Side-chain replacements in a nanobody against toxin HigB-1

Target, the bacterial toxin HigB-1: MLWVSIVSANCPLDVLRILLLPYLLMILNYADKKTEKFAKGQFVKAFQGFEDQAEKRLAILNAATSLNDLRSLPSNRLESLRGDRAGQYSIRINQQYRICFKWPEDQQGASDVEIVDYH

Starting nanobody: QVQLQESGGGLVQAGGSLRLSCAASGSSGRIVLMGWYRQAPGKQRELLASIGRDGGTNYADSVKDRFTISRDNAKNTVYLQINSLKPEDTAVYYCNSIVRDSGGGFYDYWGQGTQVTVSS

A model of the two together, with the target as the first chain:
Amino acid sequence: MLWVSIVSANCPLDVLRILLLPYLLMILNYADKKTEKFAKGQFVKAFQGFEDQAEKRLAILNAATSLNDLRSLPSNRLESLRGDRAGQYSIRINQQYRICFKWPEDQQGASDVEIVDYH
Amino acid sequence: QVQLQESGGGLVQAGGSLRLSCAASGSSGRIVLMGWYRQAPGKQRELLASIGRDGGTNYADSVKDRFTISRDNAKNTVYLQINSLKPEDTAVYYCNSIVRDSGGGFYDYWGQGTQVTVSS
Repeated sequence: MLWVSIVSANCPLDVLRILLLPYLLMILNYADKKTEKFAKGQFVKAFQGFEDQAEKRLAILNAATSLNDLRSLPSNRLESLRGDRAGQYSIRINQQYRICFKWPEDQQGASDVEIVDYH
Repeated sequence: QVQLQESGGGLVQAGGSLRLSCAASGSSGRIVLMGWYRQAPGKQRELLASIGRDGGTNYADSVKDRFTISRDNAKNTVYLQINSLKPEDTAVYYCNSIVRDSGGGFYDYWGQGTQVTVSS
């Protein structure tokens, strides 16, 4: 990569990406307090039993820079939602729970992130 | 501060196989997800496969039948077995790790990449 060659005589790629980090801000905000607490590493009783699955899917959402990143992974089962959640998207945690979110067109991160019981 | 070291790339004839390795080291939070990406010249970086702490795997459709991700949790190492290689698989292959620190933040670490070149 040409960019690495120009900058990196003494600087490893990981450090350069950290220094240039829009991706540390990928999740912009949360729609509810339970999801925010969980995302901050706190115990949430309502999510008991699927914490590792939820953490994995939050990590995938956090790493995405576009909806295409989410779409390229079929296990996300990315959906554009309708009805009361029109304008939102979801990715699946498991057969019962999803992460719902908005993706503002001028942002590189999800907003209004919420773990939702879709049962 | 996690460091990722890829290995196992090289030149291989079409139809051949390679096994890529990525060892994670350094002081750490909790590694939540590890994955493999590739980037061919002039193309966007593409996710190939990822694996979570629970061992659950995710694959892009383009490689689902030919690539296998696995993980040694004791060594914080992931492997990508890449079979039935085609010239269009020629790319730099990158390892990625997502780490959650004690404050709940996610950190995204990348390796330097390893070149895979498939000759016809």

The site is mostly helical, covering target Phe38 to Gly41, Glu55 to Thr65 and Asp69 to Ser75. All structures and outcomes here are predictions, with no binding measurements behind them. Numbering is sequential along each chain, not by an antibody scheme. Every replacement is in the nanobody and is judged against the template, meaning the best design so far.

Trial 1. Checked by computation, p.Arg100Asn + p.Phe106Leu looks like an upgrade. In CDR3, Asn100 hydrogen-bonds to target Glu55, where arginine had a salt bridge plus bonds to the Phe38 and Ala39 backbone. Leu106 keeps target Leu58 and Asn62 but loses Ala59. The pose shifts, and framework Tyr37 and Leu47 gain hydrogen bonds to target Ala63 and Asp69, respectively. Better seating may explain the gain, though neither replacement is isolated. Both enter the template.

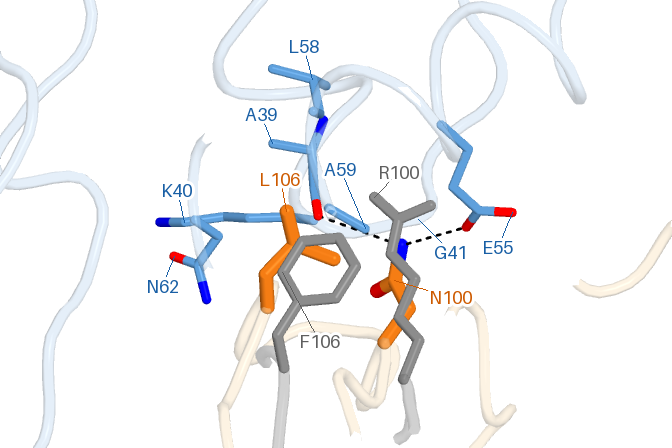
p.Arg100Asn + p.Phe106Leu near target Glu55, Leu58 and Asn62, with old side chains gray, new ones orange and target residues blue. Throughout, dashed lines are the polar contacts of just the one model drawn; the text goes by what most predictions agree on, which may be fewer bonds.

Trial 2. With p.Gly52Arg, the nanobody is predicted to bind far less tightly, and no reliable pose emerges. This CDR2 glycine only grazes target Lys56. Arginine probably brings too much bulk, along with positive charge beside a lysine.

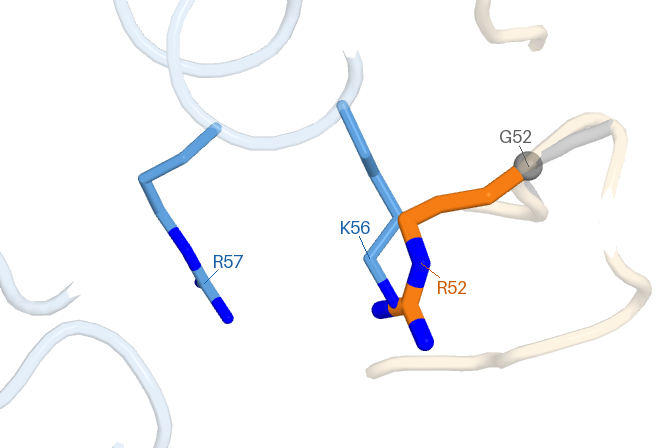
p.Gly52Arg overlaid on the template's pose, near target Lys56 and Arg57.

Trial 3. p.Ser102Gln is likely on par with the template in the prediction. Both side chains at this CDR3 position merely brush target Lys40 and Gly41, so the longer one adds little. Serine stays.

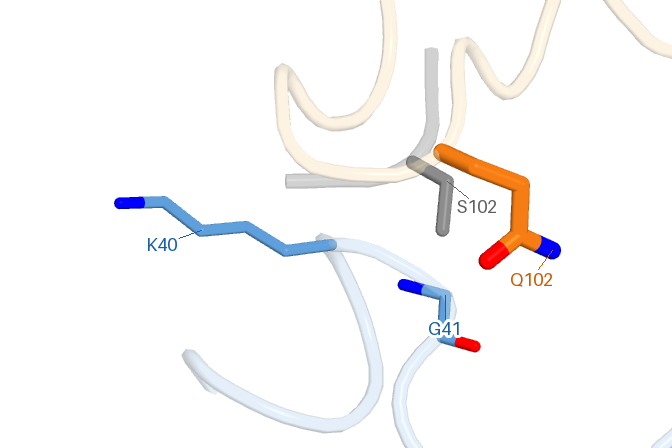
p.Ser102Gln beside target Lys40 and Gly41.

Trial 4. If p.Leu33Phe + p.Ile98Asp were made, predicted binding would be badly compromised, with no trustworthy placement. CDR1 Leu33 rests on target Ala59 and Ile60, and CDR3 Ile98 on Ala59 and Ala63. A ring could crowd this nonpolar patch, and burying a carboxylate is costly, but the two effects cannot be separated.

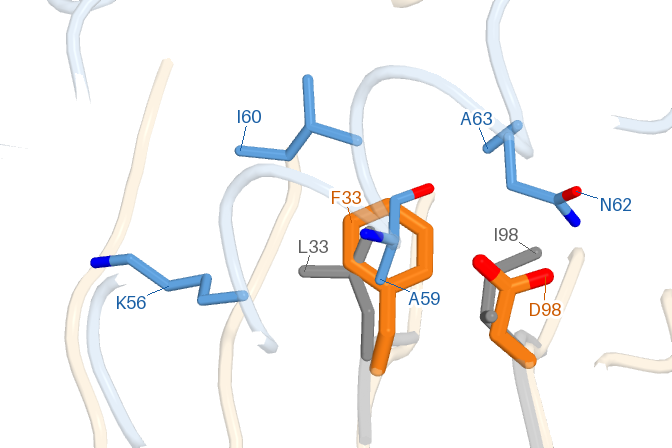
p.Leu33Phe + p.Ile98Asp overlaid on the template's pose, near target Ala59, Ile60 and Ala63.

Trial 5. Modelled, p.Gly105Ser looks like a major downgrade and leaves the pose uncertain. Gly105 in CDR3 has only glancing contact with target Ala39 and Lys40, which hardly explains this. The loop may need a backbone conformation that favors glycine.

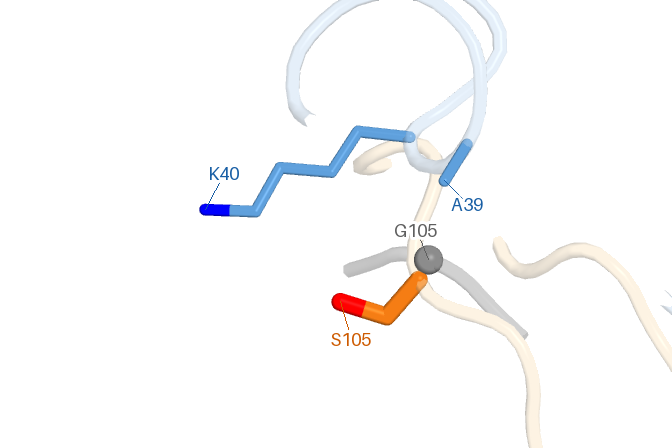
p.Gly105Ser overlaid on the template's pose, near target Ala39 and Lys40.

Trial 6. With p.Arg30Ile, computed binding appears far weaker, and the nanobody finds no dependable position. Arg30 in CDR1 forms a salt bridge with target Glu55. Isoleucine cannot, which suggests the charge pair is an anchor.

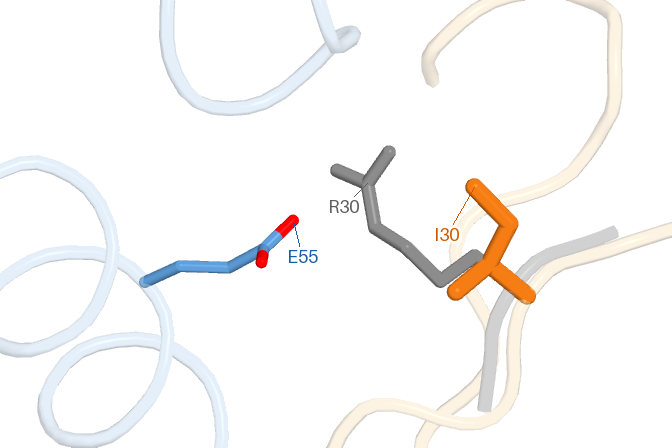
p.Arg30Ile overlaid on the template's pose, near target Glu55.

Trial 7. p.Leu33Ala gives a much poorer predicted binder, again without a credible pose. Alanine is probably too short to cover target Ala59 and Ile60 as leucine does. This time position 33 changes alone, so the loss belongs to it.

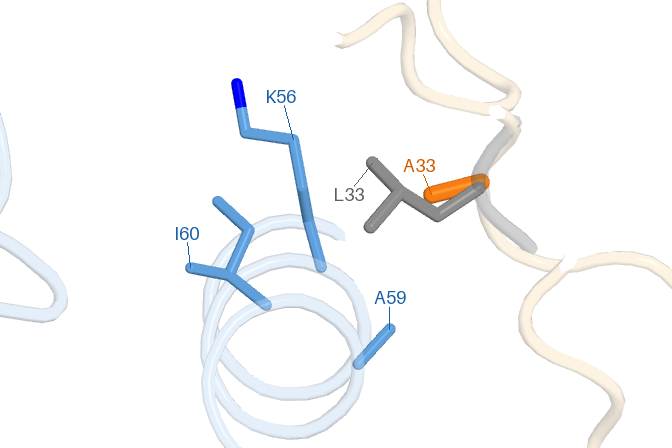
p.Leu33Ala overlaid on the template's pose, near target Lys56, Ala59 and Ile60.

Trial 8. Were p.Asn96Ile made, binding would be expected to suffer severely, and the model settles on no clear pose. Asn96, at the base of CDR3, scarcely reaches target Ala63. That contact offers no real explanation, though a branched side chain might disturb the loop's footing.

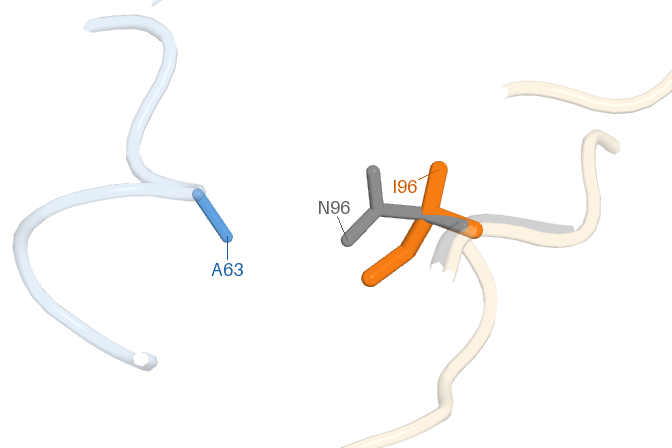
p.Asn96Ile overlaid on the template's pose, near target Ala63.

Trial 9. In the model, p.Asn58Glu looks like a major upgrade. Asparagine at this CDR2 position packs against target Leu73 and hydrogen-bonds to Ser75. Glutamate keeps both contacts, lies against Lys56, and forms salt bridges with Lys56 and Arg57. Matching that positive patch while giving nothing up likely explains the gain. Glu58 joins the template.

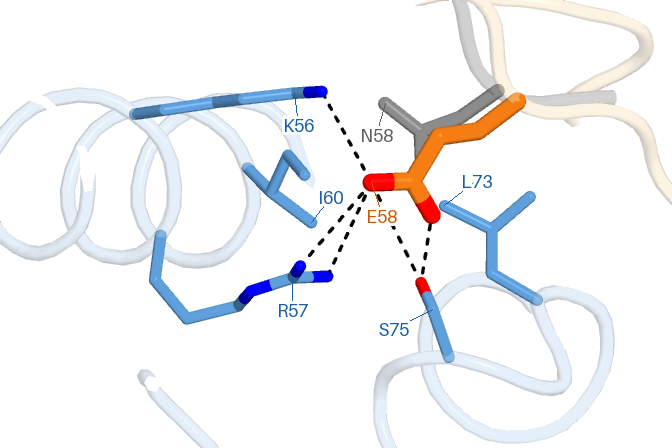
p.Asn58Glu among target Lys56, Arg57, Leu73 and Ser75.

Trial 10. With p.Gly104Ala + p.Tyr109Asp, both in CDR3, the nanobody is predicted to bind less tightly. Position 104 loses a faint touch on target Lys40, and position 109 has no lasting contact before or after. The contacts say little, and either replacement could be affecting loop shape.

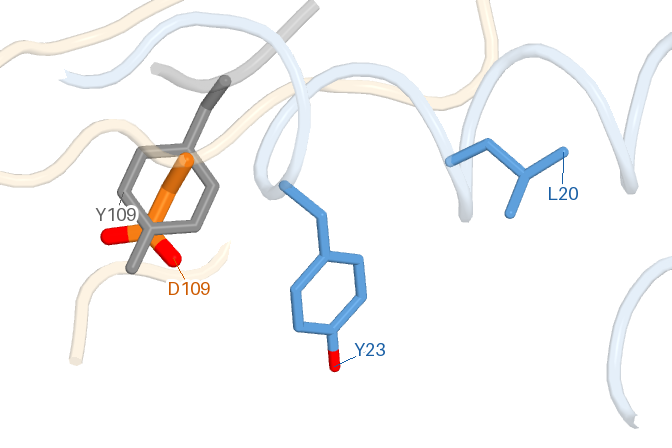
p.Tyr109Asp with target Leu20 and Tyr23.

Trial 11. p.Tyr107Trp comes out level with the template in predicted binding. This CDR3 tyrosine leans on target Met26, whereas tryptophan only skims Asn62. The Met26 contact therefore seems dispensable, but with nothing gained, tyrosine stays.

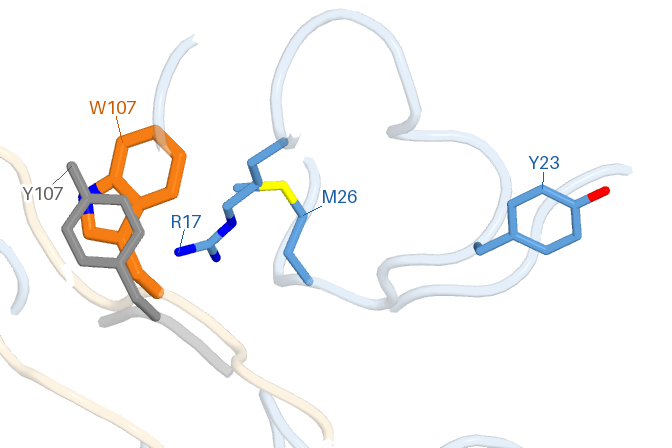
p.Tyr107Trp with target Arg17, Tyr23 and Met26.

Trial 12. If p.Ile98Val were made, modelled binding would probably improve. Valine, one carbon smaller, keeps target Ala59 and gives up Ala63, while the nanobody's Asp108 gains packing against target Asn62. The trim may let CDR3 settle more comfortably on the helix. Val98 is carried forward.

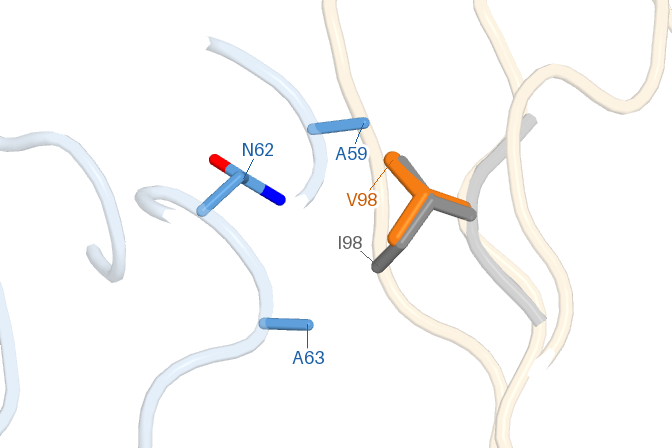
p.Ile98Val facing target Ala59, Asn62 and Ala63.

Trial 13. Run through the prediction, p.Asn100Tyr looks like a downgrade. In the current template, Asn100 hydrogen-bonds to target Glu55 and the Ala39 backbone. Tyrosine bonds to the Phe38 backbone instead and spreads over Ala39, Lys40, Gly41 and Glu55. The wider contact apparently does not repay the loss of asparagine's polar fit.

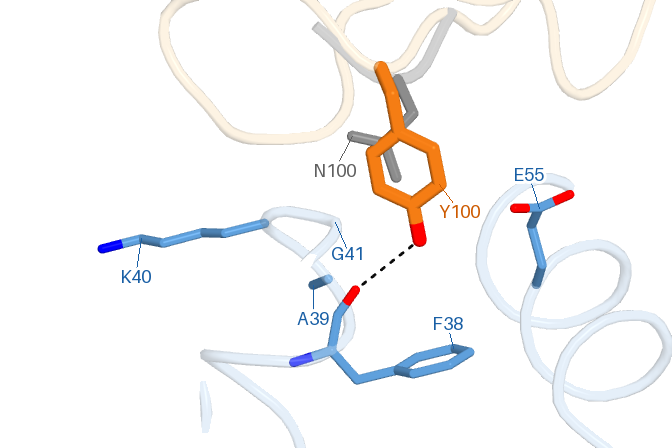
p.Asn100Tyr beside target Phe38 to Gly41 and Glu55.

Trial 14. With p.Asp108Gln, the nanobody is predicted to bind about as tightly. Aspartate at this CDR3 position packs against and hydrogen-bonds to target Asn62. Glutamine bonds to the backbone of Leu25 and Asn62 and rests on Leu25, but the nanobody's Asn100 loses its bond to Ala39. The trade seems even, and aspartate stays.

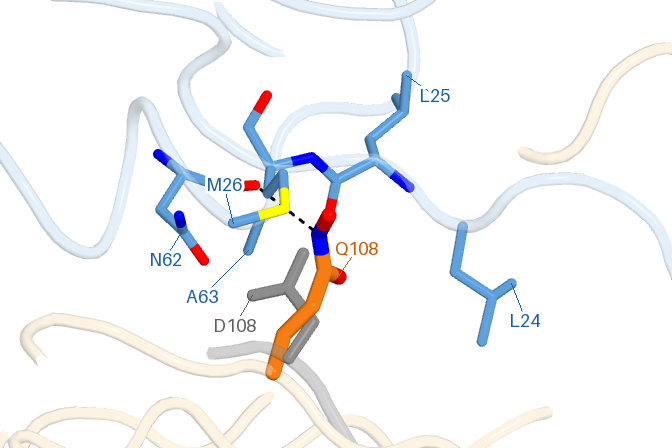
p.Asp108Gln near target Leu25 and Asn62.

Trial 15. p.Leu33Val + p.Asn100Trp likely makes a far poorer binder, by the prediction. Val33 keeps target Ala59 but swaps Ile60 for Lys56. Trp100 covers Phe38, Ala39, Gly41 and Glu55, keeping the Ala39 backbone bond but not the one to Glu55. The nanobody's Asp61 also loses a backbone bond with target Ser72, and its Asp108 lets go of Asn62. Either replacement could be responsible.

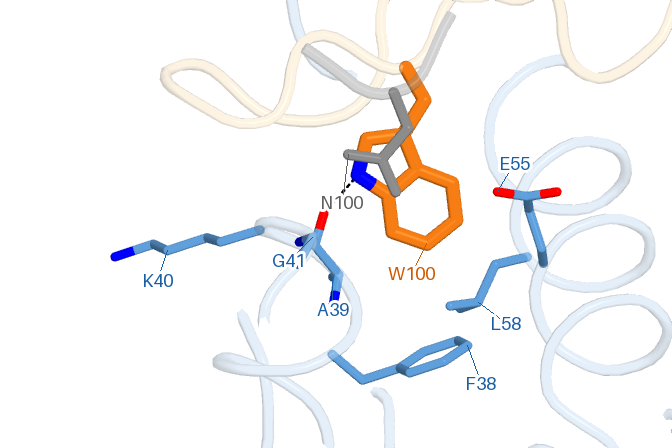
p.Asn100Trp beside target Phe38 to Gly41, Glu55 and Leu58.

Trial 16. If p.Val32Arg were made, predicted binding would be compromised. Val32 in CDR1 sits against target Glu55 and Ala59. Arginine adds a salt bridge to Glu55 but leaves Ala59, and the nanobody's Asn100 loses its Glu55 bond. New packing by Val98 on target Ala63 and Tyr107 on target Tyr23 does not compensate. Glu55 already has partners, so another arginine may simply compete.

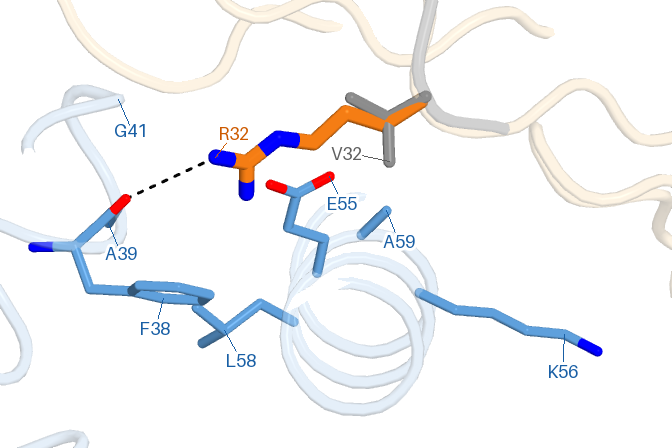
p.Val32Arg near target Glu55 and Ala59.

Trial 17. As computed, p.Gly103Asp + p.Leu106Ile looks like a large downgrade. Gly103 in CDR3 shares a backbone hydrogen bond with target Lys40, whereas aspartate holds no stable contact. Ile106 keeps target Asn62 but loses Leu58. The pose moves, and the nanobody's Asn100 loses its Ala39 bond. The loop seems to be unseated, by one replacement or both.

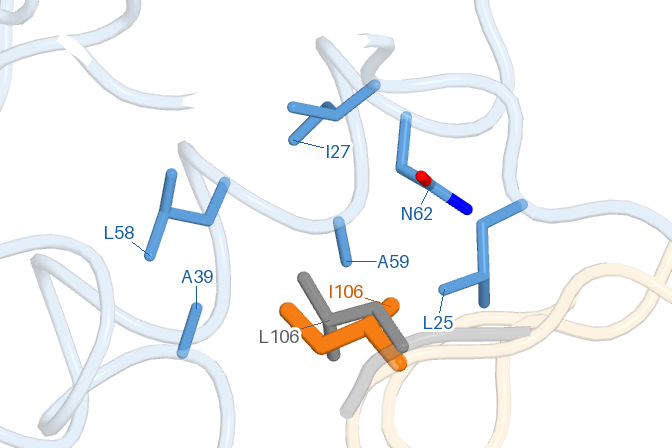
p.Leu106Ile near target Leu58, Ala59 and Asn62.

Trial 18. With p.Asn100Phe, modelled binding appears less tight. The ring lies on target Ala39, Lys40, Gly41 and Glu55 but makes neither of asparagine's hydrogen bonds, and a new contact between the nanobody's Tyr107 and target Leu25 does not make up for it. All three aromatics tried here lack the Glu55 bond, a plausible shared weakness.

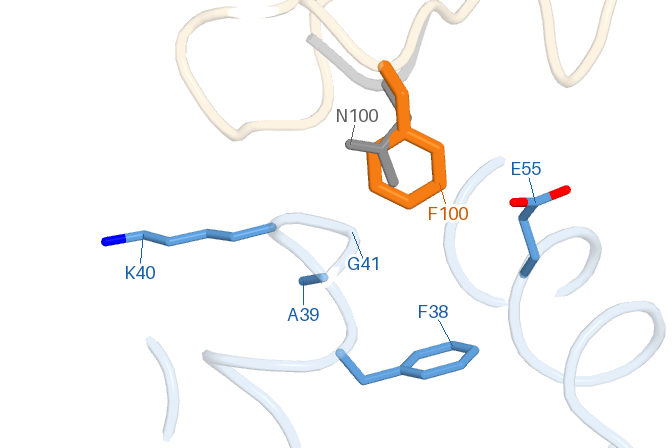
p.Asn100Phe beside target Ala39 to Gly41 and Glu55.

Trial 19. p.Leu106Phe, restoring the starting residue, is predicted to be on par with the template. Phenylalanine adds target Ala39, Glu55 and Ala59 to leucine's Leu58 and Asn62, while the nanobody's Asp108 loses its packing on Asn62. This hints that Asn100 mattered more in trial 1, although the background has since changed. Leucine stays.

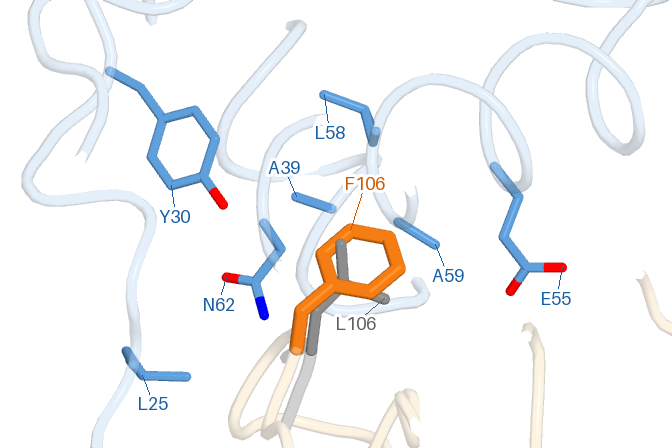
p.Leu106Phe among target Ala39, Glu55, Leu58, Ala59 and Asn62.

The best design is the template from trial 12, carrying p.Asn58Glu + p.Ile98Val + p.Arg100Asn + p.Phe106Leu. It is predicted to bind far better than the starting nanobody, with a confidently modelled interface.

Final nanobody: QVQLQESGGGLVQAGGSLRLSCAASGSSGRIVLMGWYRQAPGKQRELLASIGRDGGTEYADSVKDRFTISRDNAKNTVYLQINSLKPEDTAVYYCNSVVNDSGGGLYDYWGQGTQVTVSS

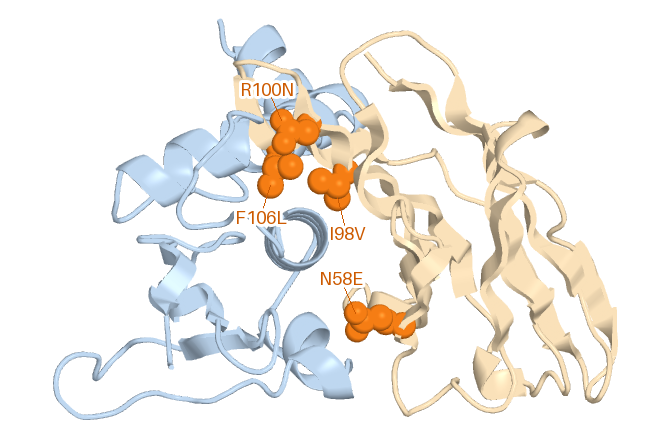
The final complex, with the target pale blue, the nanobody pale orange and side chains that differ from the start as orange spheres.

The predictions favor a binder that matches the charges on this helical face: glutamate at 58 for target Lys56 and Arg57, and arginine at 30 for Glu55, supported by a compact hydrogen-bonding asparagine at 100. The nonpolar patch around target Leu58, Ala59 and Ile60 suits carefully sized hydrophobic residues, namely valine at 32 and 98, leucine at 33, and leucine or phenylalanine at 106. Framework Tyr37, Arg45, Leu47, Asp61 and Trp110 extend the modelled interface across target Ala63 to Pro74, though none was varied. Binder positions 102, 107 and 108 tolerate the alternatives tried.

The predictions argue against aromatics at 100, arginine at 32 or 52, shrinking Leu33 and putting isoleucine in place of Asn96. They also favor keeping Gly105 and, on weaker evidence from paired replacements, Gly103 and Gly104.